Reading the interface of a minibinder against a phage head-tail adaptor

The target is a phage head-tail adaptor from Streptomyces, or possibly one domain of it: MLLLPTDDVTILTRPEATRDRQNNRVVDWSDAERTTYRARVQFLSSTETEQQGDQVITDLEVFLPPEAVVTAVDQAEVDGVTYRVHGKPQVQRGAGPIAQLDHMRIVLREVTG

The starting binder is a helical protein of 79 residues: SKEELIENVKEFRKLVRKLPPKAKDFYRAIRPELSSLSSRAERALADDDDDDDEVIRSLRSKLGHFIYRIQQILEEADQ

The two are predicted to dock like this:
């Protein structure tokens, strides 16, 4: 039996901010701790709100293990594309005998422009 | 969109057919919700009214959740 395709989603944990030479707070995402999860990615929406200047906002719905560590200030990488976590990650628990349905659900928004 | 829901339904049916016998308790536990989802999905796909985007999105999300859990069960069984 072929293994079913699942996506690898890498969470970039927001690194601690530092100060530049002008005392501005900066975050260097190259320092981000990266953790990769077996996940499911679904296309949630593409908002083309009359942007004659060429921006399309793409949202993804991602299901992760319930023990995943993700916050609203983190980023994620899917197939080489970087997204920001949009909104609060939510752990959803199955009711009654469906504990196997526990998962974390996050929404990712593509950073474009 | 309706196209994405149709694809999710096909994927779900394919995965359910692959469930090992030891996943029987899982399948039994989700069967009532599956029946409800199937009925709602068939009605949504048959309806030409595109004002139901919120219903379509809700159905895709719920079905995606089940697909994810089935995928995890199948991966565990393959180990």
């Amino acid at each position: 039996m072929l293994l079913l395709p699942t996506d690898d989603v890498t969470i970039l944990t927001r690194p601690e901010a530092t100060r530049d030479r002008q005392n501005n707070r900066v975050v260097d995402w190259s320092d981000a701790e990266r953790t990769t999860y077996r996940a499911r990615v679904q296309f949630l929406s593409s908002t083309e709100t009359e942007q004659q200047g060429d921006q399309v906002i793409t949202d993804l719905e991602v299901f992760l293990p319930p023990e995943a560590v993700v916050t609203a200030v983190d980023q994620a990488e899917v197939d080489g594309v970087t997204y920001r976590v949009h909104g609060k990650p939510q752990v959803q628990r199955g009711a009654g005998p469906i504990a196997q349905l526990d998962h974390m659900r996050i929404v990712l928004r593509e950073v474009t422009g | 969109s309706k196209e994405e829901l149709i694809e999710n339904v096909k994927e779900f049916r394919k995965l359910v057919r692959k469930l090992p016998p030891k996943a029987k308790d899982f399948y039994r536990a989700i069967r009532p919700e599956l029946s409800s989802l199937s009925s709602r999905a068939e009605r949504a796909l048959a309806d030409d009214d595109d004002d139901d985007d919120e219903v379509i999105r809700s159905l895709r999300s719920k079905l995606g959740h089940f697909i994810y859990r089935i995928q995890q069960i199948l991966e565990e069984a393959d180990q």

The site on the target includes strand residues R38, A39, R40, Q42, F43, E61, F63, L64, H103 and R105. Around them lie loop residues L3 to T6, P65, P66 and D102, and a helical stretch bearing P97, I98, Q100 and L101. All structures and changes in binding described here come from computation, and none has been measured. Each step alters the best design so far, and substitutions always refer to the binder.

The first step is K18Q, in helix 1. The starting design has no reliable placement on the target, so K18 has no known partners. Would this substitution make the binder hold on more firmly? No, it is predicted to hold about as firmly as before. Q18 finds no lasting contact with the target, and the starting design stays.

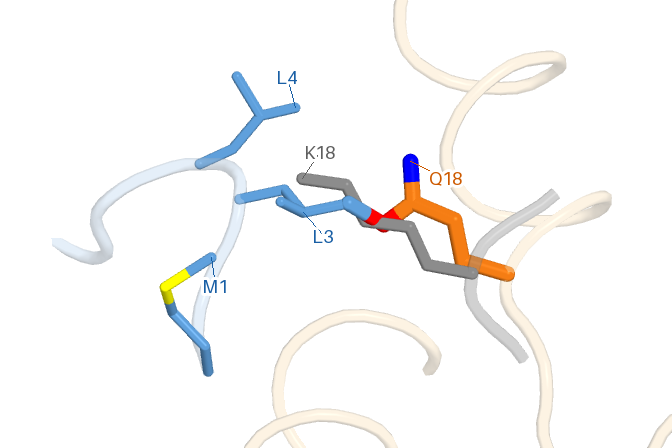
K18Q is shown with the old side chain in gray, the new one in orange, and target residues M1, L3 and L4 in blue. These views use one predicted model apiece and draw its polar contacts as dashes; the text goes by what most predictions agree on, which may be fewer bonds.

Next comes H65G, in helix 3, where the histidine likewise has no contacts that can be assigned. Is this bad news for binding? No, it is very good news: predicted binding improves greatly, and G65 is carried forward. The glycine just grazes target F63 and H103. Glycine usually costs a helix some stability, but here removing the side chain probably lets helix 3 lie close against the target.

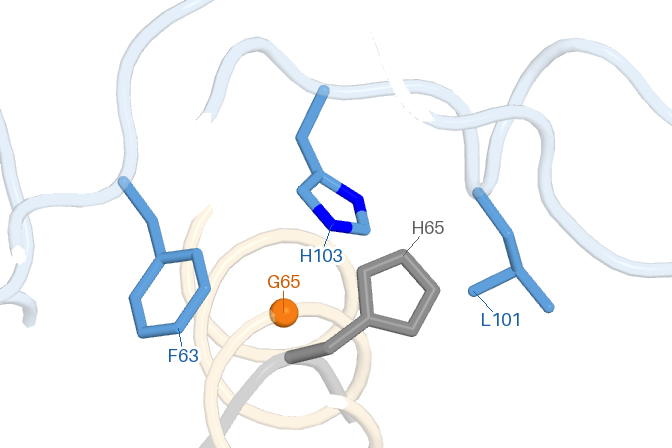
H65G is shown with target F63, L101 and H103.

In helix 2, E33 rests against target A95. Suppose E33Q were present. Would the binder become poorer? No, it is modelled as about equally good, and E33 stays. Q33 keeps the contact with A95, and binder F66 picks up target G94. The charge seems to matter little beside this nonpolar partner.

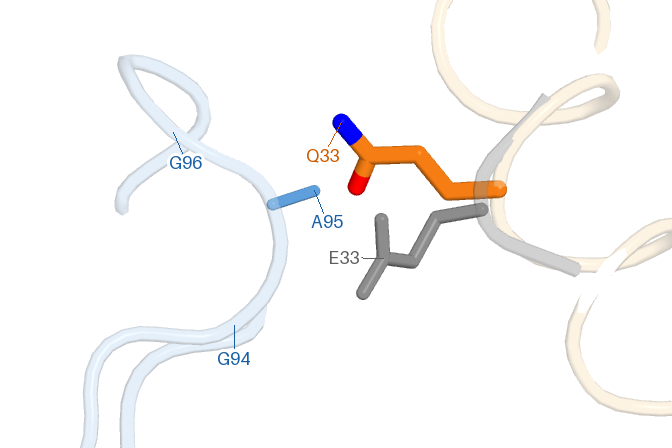
E33Q is shown with target G94, A95 and G96.

G64, in helix 3, lightly touches target R40, Q42 and F63. Would a G64W variant beat the best design so far? Probably not; it is predicted to fall far short and is dropped. The binder no longer has a dependable placement at all. The likely reason is that tryptophan cannot fit where the helix runs so near the target's strands.

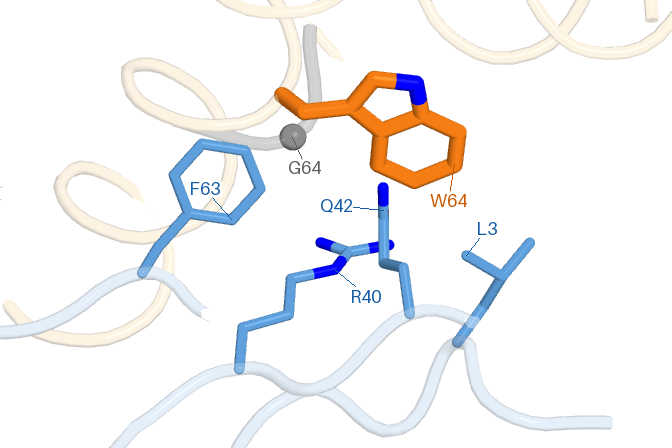
G64W is shown with target L3, R40, Q42 and F63.

Y68, in helix 3, lies among target R38, A39, R40, F63, L64 and P65, and hydrogen-bonds to the backbone of R38. Does Y68F raise binding? It does in the prediction, and F68 is kept. The ring retains all those neighbors, although its hydrogen bond goes, as does one from the binder's R60 backbone to target Q42. The pocket appears to value the ring itself, and the hydroxyl may cost more to bury than its bond repays.

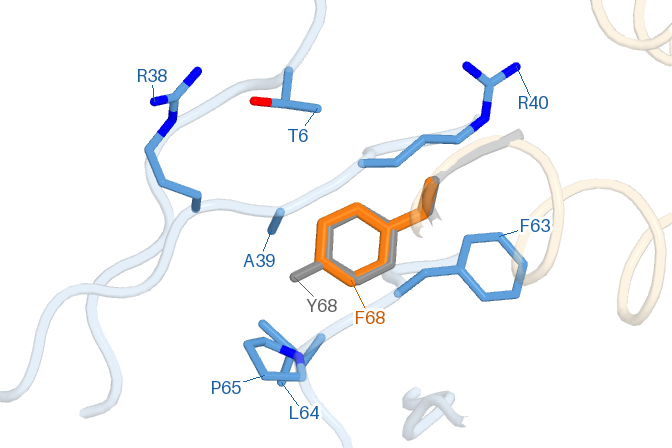
Y68F is shown with target T6, R38, A39, R40, F63, L64 and P65.

The next step pairs F26Y with R60M. F26, in helix 2, leans on target Q100 and L101, while R60, in helix 3, forms a salt bridge with target E61 and a hydrogen bond to the F43 backbone. Could the pair boost affinity? No, predicted affinity falls, and neither is kept. Y26 gains a hydrogen bond to Q100 but leaves L101. M60 loses both arginine interactions and makes only a backbone hydrogen bond to Q42. Either loss could explain the result.

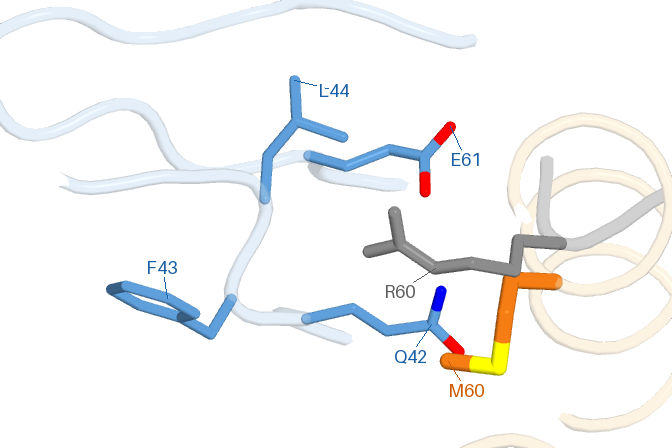
R60M is shown with target Q42, F43, L44 and E61.

F68 sits in the pocket lined by target R38, A39, R40, F63, L64 and P65. With F68M, would the binder grip more firmly? No, less firmly according to the model, so F68 stays. Methionine reaches A39, R40, F63 and L64 but misses R38 and P65. Of the three residues tried here, phenylalanine seems to suit best because it fills the pocket without bringing in a polar group.

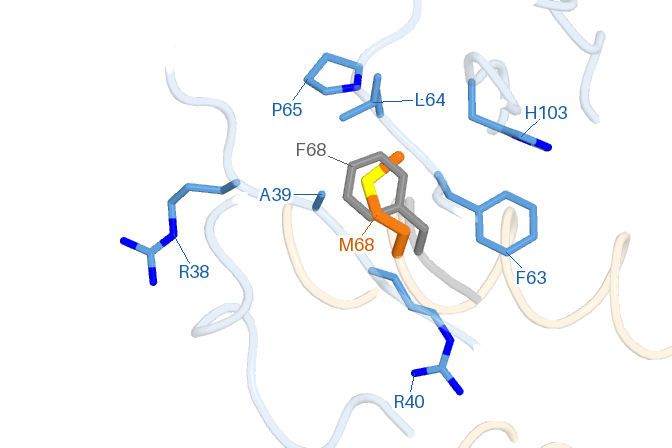
F68M is shown with target R38, A39, R40, F63, L64, P65 and H103.

Now E11Y, S61K and E75R come together. E11, in helix 1, forms a salt bridge with target R40. In helix 3, S61 hydrogen-bonds to target E61 and R105, and E75 forms a salt bridge with R38. Is this combination bad news? Yes, predicted binding drops sharply, and it is discarded. Y11 only brushes P5 and R40, while K61 and R75 put positive charges beside R105 and R38. Binder F68 also loses touch with R38. Broken salt bridges and repulsion from the target's arginines are plausible causes, though no single substitution can be blamed.

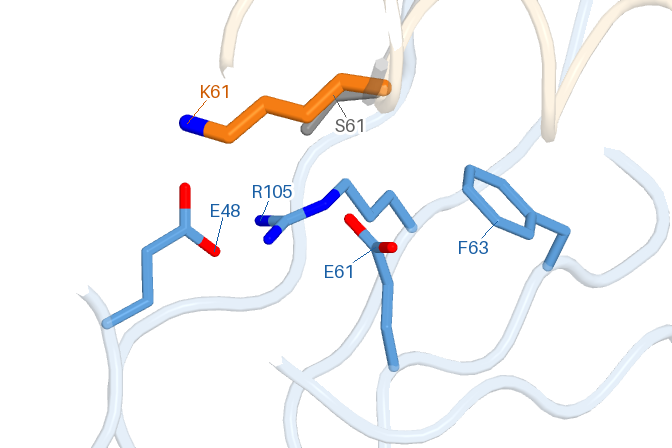
S61K is shown with target E48, E61, F63 and R105.

Another step combines E4Q, L34M and F66D, one in each helix. E4 skims target F43, L34 skims L101, and F66 nestles against L101 and H103. Would these substitutions make a poorer binder? Yes, a much poorer one in the model, and all are dropped. Q4 meets Q42, M34 has no stable partner, and D66 leaves its old neighbors to contact A95 and hydrogen-bond to its backbone. Replacing a ring with a charge beside L101 looks costly, but this step does not isolate that effect.

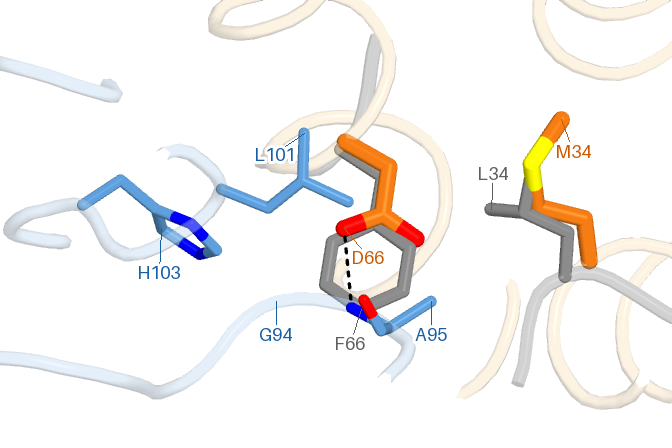
F66D and L34M are shown with target G94, A95, L101 and H103.

Consider E4R, Q71L and Q72D. E4 still skims target F43, while in helix 3, Q71 rests on target T6 and Q72 has no regular contact. Would this variant beat the best design so far? Probably not; it is expected to fall short and is set aside. R4 remains marginal, L71 lies against target L4, and D72 gains a salt bridge with R38. Binder R60 loses its hydrogen bond to the F43 backbone. The new salt bridge is evidently not enough, and the contacts do not single out a cause.

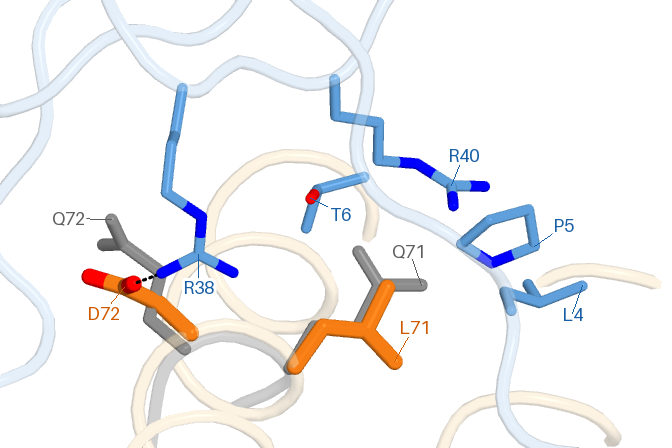
Q71L and Q72D are shown with target L4, P5, T6, R38 and R40.

I30, in helix 2, sits against target I98 and L101. Does I30F raise binding? It doesn't; it lowers predicted binding, and I30 stays. F30 keeps both partners and adds A95, so lost contacts cannot be the explanation. The ring may simply be too bulky to sit comfortably on this patch.

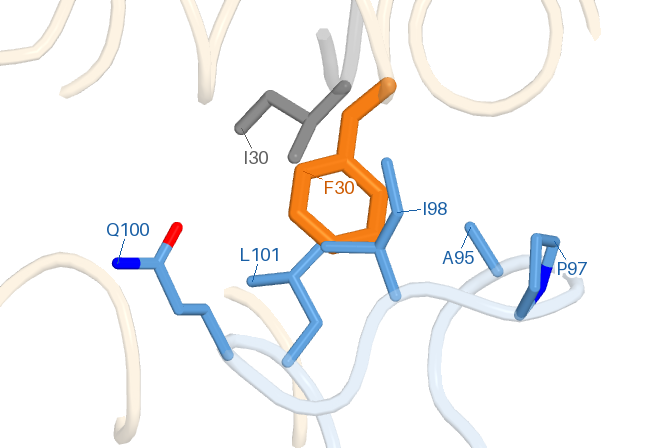
I30F is shown with target A95, P97, I98, Q100 and L101.

E11 forms its salt bridge with target R40. Could E11K alone boost affinity? No, it is predicted to reduce it, and it is not kept. K11 makes only glancing contact with R40. Lysine, like the earlier tyrosine, cannot pair with arginine, which suggests that an acid is useful at this position.

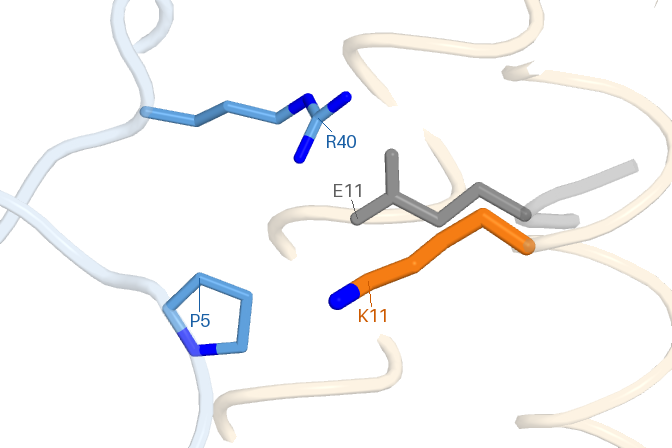
E11K is shown with target P5 and R40.

F66 covers target L101 and H103. With F66A, would the binder hold on more firmly? No, the modelled hold is far weaker, and F66 stays. Alanine scarcely reaches L101, and binder F26 loses that residue too. The large ring probably anchors a hydrophobic cluster around L101, a role that neither alanine nor the earlier aspartate can fill.

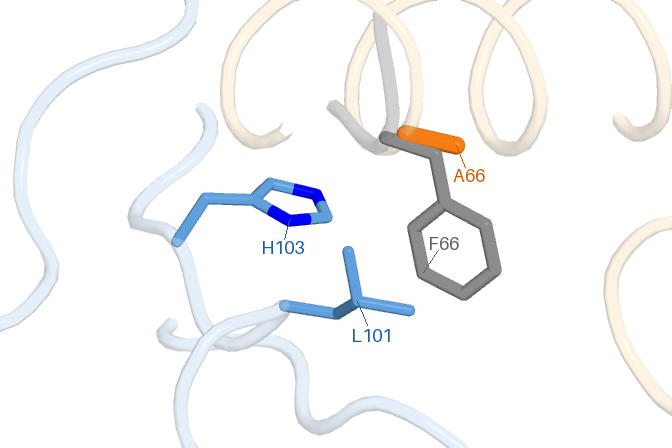
F66A is shown with target L101 and H103.

E4L and E11D both alter helix 1, where E4 is at the edge of target F43 and E11 pairs with R40. Are they bad news for binding? No, the prediction improves, and both are carried forward. Binder L4 settles against target L44, and D11 keeps the salt bridge while also touching target L4. Binder K14 now meets target L4, and L15 and K18 meet L3, although R60 gives up its bond to F43. Helix 1 seems to fit more closely, but the credit cannot be divided between the substitutions.

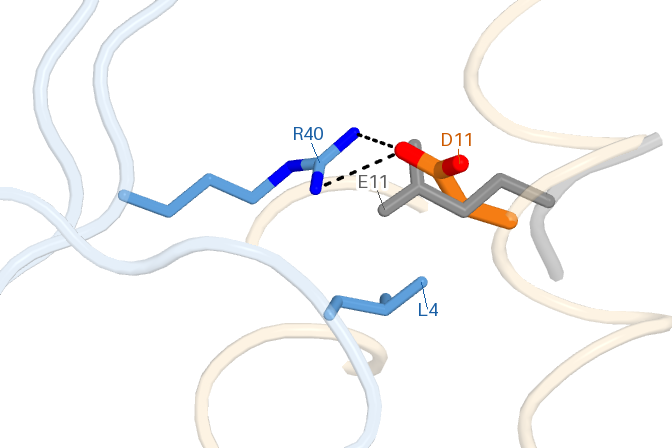
E11D is shown with target L4 and R40.

In this design, Q71 lies against target L4 and hydrogen-bonds to its backbone. Suppose Q71E were present. Would the binder become poorer? Yes, it is predicted to be far poorer, and Q71 stays. The binder shifts on the target, leaving E71 just within reach of R40. Binder Y27 gains a hydrogen bond to Q100, but N8 loses its bonds to R40 and Q42. Glutamine can donate a hydrogen bond to a backbone carbonyl, whereas glutamate and the earlier leucine cannot, which likely matters here.

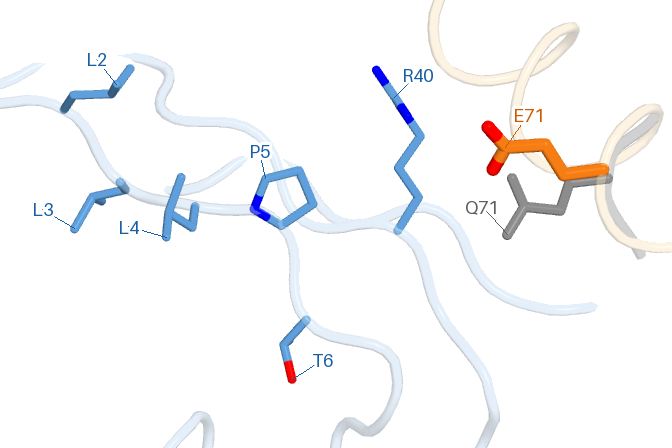
Q71E is shown with target L2, L3, L4, P5, T6 and R40.

G65 makes only light contact with target F63 and H103. Would a G65S variant beat the best design so far? Probably not; its computed binding is weaker, so glycine remains. Serine presses more fully against both residues, but contacts rearrange elsewhere: binder I30 and E33 lose target I98, which A29 takes up, and binder L4 loses L44. Together with the original histidine, this suggests that even a small side chain here disturbs the seating of the helix.

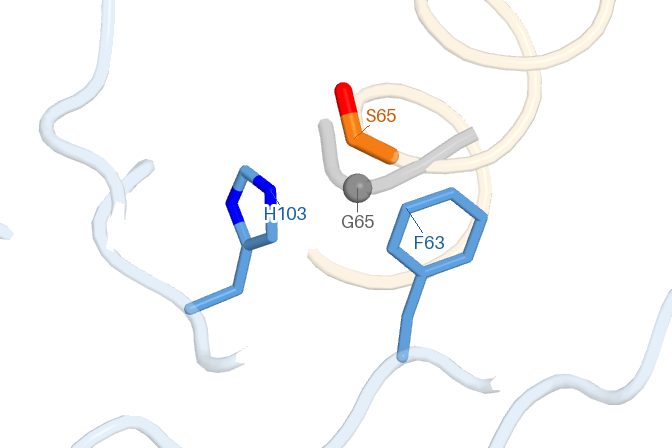
G65S is shown with target F63 and H103.

R69, in helix 3, contacts target P66, L101, D102 and H103, and hydrogen-bonds to the backbones of Q100 and D102. Does R69K raise binding? It does in the model, and K69 is kept. Lysine retains L101, D102 and the bond to the D102 backbone. Binder R60 regains its bonds to Q42 and F43, and F68 reaches T6, while helix 1 loses some contacts. The slimmer side chain may let helix 3 settle better, though the contacts give no clear explanation.

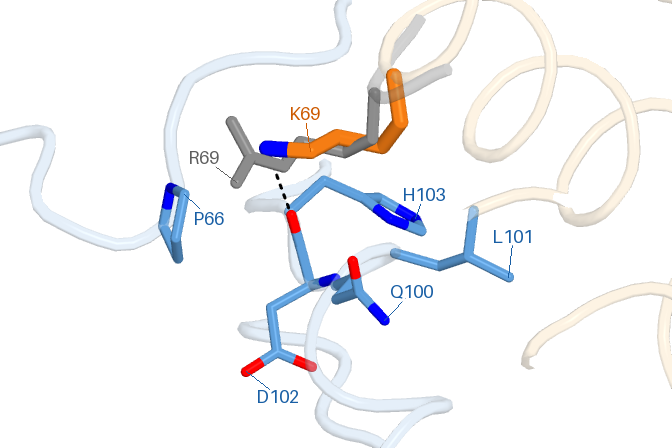
R69K is shown with target P66, Q100, L101, D102 and H103.

Now take P21E, I30V and A44V together. P21 in helix 1 and A44 in helix 2 have no consistent target contacts, while I30 touches I98 and L101. Could this set boost affinity? Yes, predicted affinity rises, and all three are kept. E21 and V44 remain clear of the target. V30 touches only L101, and binder E33 and L34 close in on that residue as well. A smaller residue at 30 may let helix 2 draw nearer, consistent with the setback from phenylalanine, but the other two substitutions could contribute through the binder's own fold.

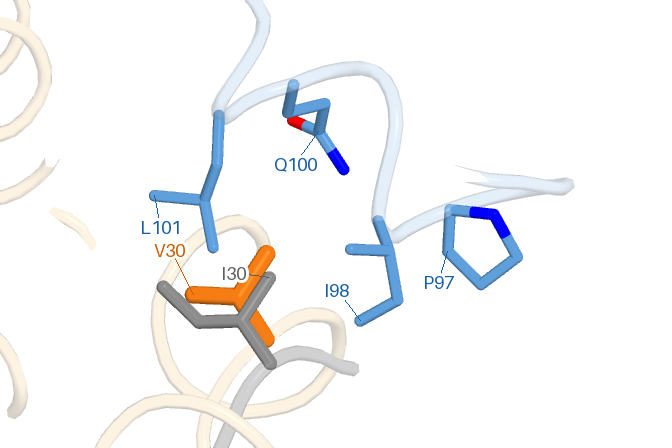
I30V is shown with target P97, I98, Q100 and L101.

This last design is the best overall, with a confidently modelled interface and far better predicted binding than the start. It carries E4L, E11D, P21E, I30V, A44V, H65G, Y68F and R69K: SKELLIENVKDFRKLVRKLPEKAKDFYRAVRPELSSLSSRAERVLADDDDDDDEVIRSLRSKLGGFIFKIQQILEEADQ

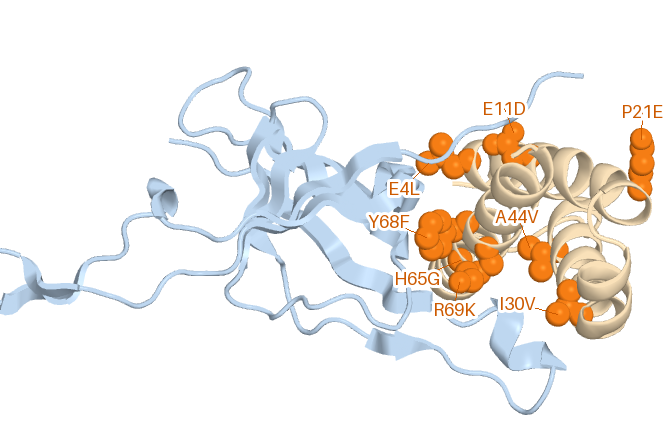
The whole final complex is shown with the target in pale blue, the binder in pale orange, and side chains that differ from the start as orange spheres.

The predictions favor a binder whose helix 3 lies close against the target's strands, with glycine at binder positions 64 and 65. Phenylalanine is preferred at 68, in the pocket formed by target R38 to R40 and F63 to P65, and at 66, against target L101. Helix 2 surrounds L101 through V30, E33 and L34, with a modest aliphatic side chain apparently suiting position 30. Lysine does better than arginine at 69, beside target D102.

Around this core, the predictions favor glutamine at 71 to bond with the backbone of target L4 and P5, and an acid at 11, although D11 ends up against target L4 without its earlier salt bridge to R40. Binder L4 finishes against target F43, while N8, R60, S61 and E75 supply hydrogen bonds to target Q42, F43, E61 and T6, respectively; the separate value of these five is untested. The changes to avoid, on these predictions, are added bulk at 30, 64 or 65, loss of the ring at 66 or 68, an acid at 71, and positive charges facing target R40 and probably R38 and R105.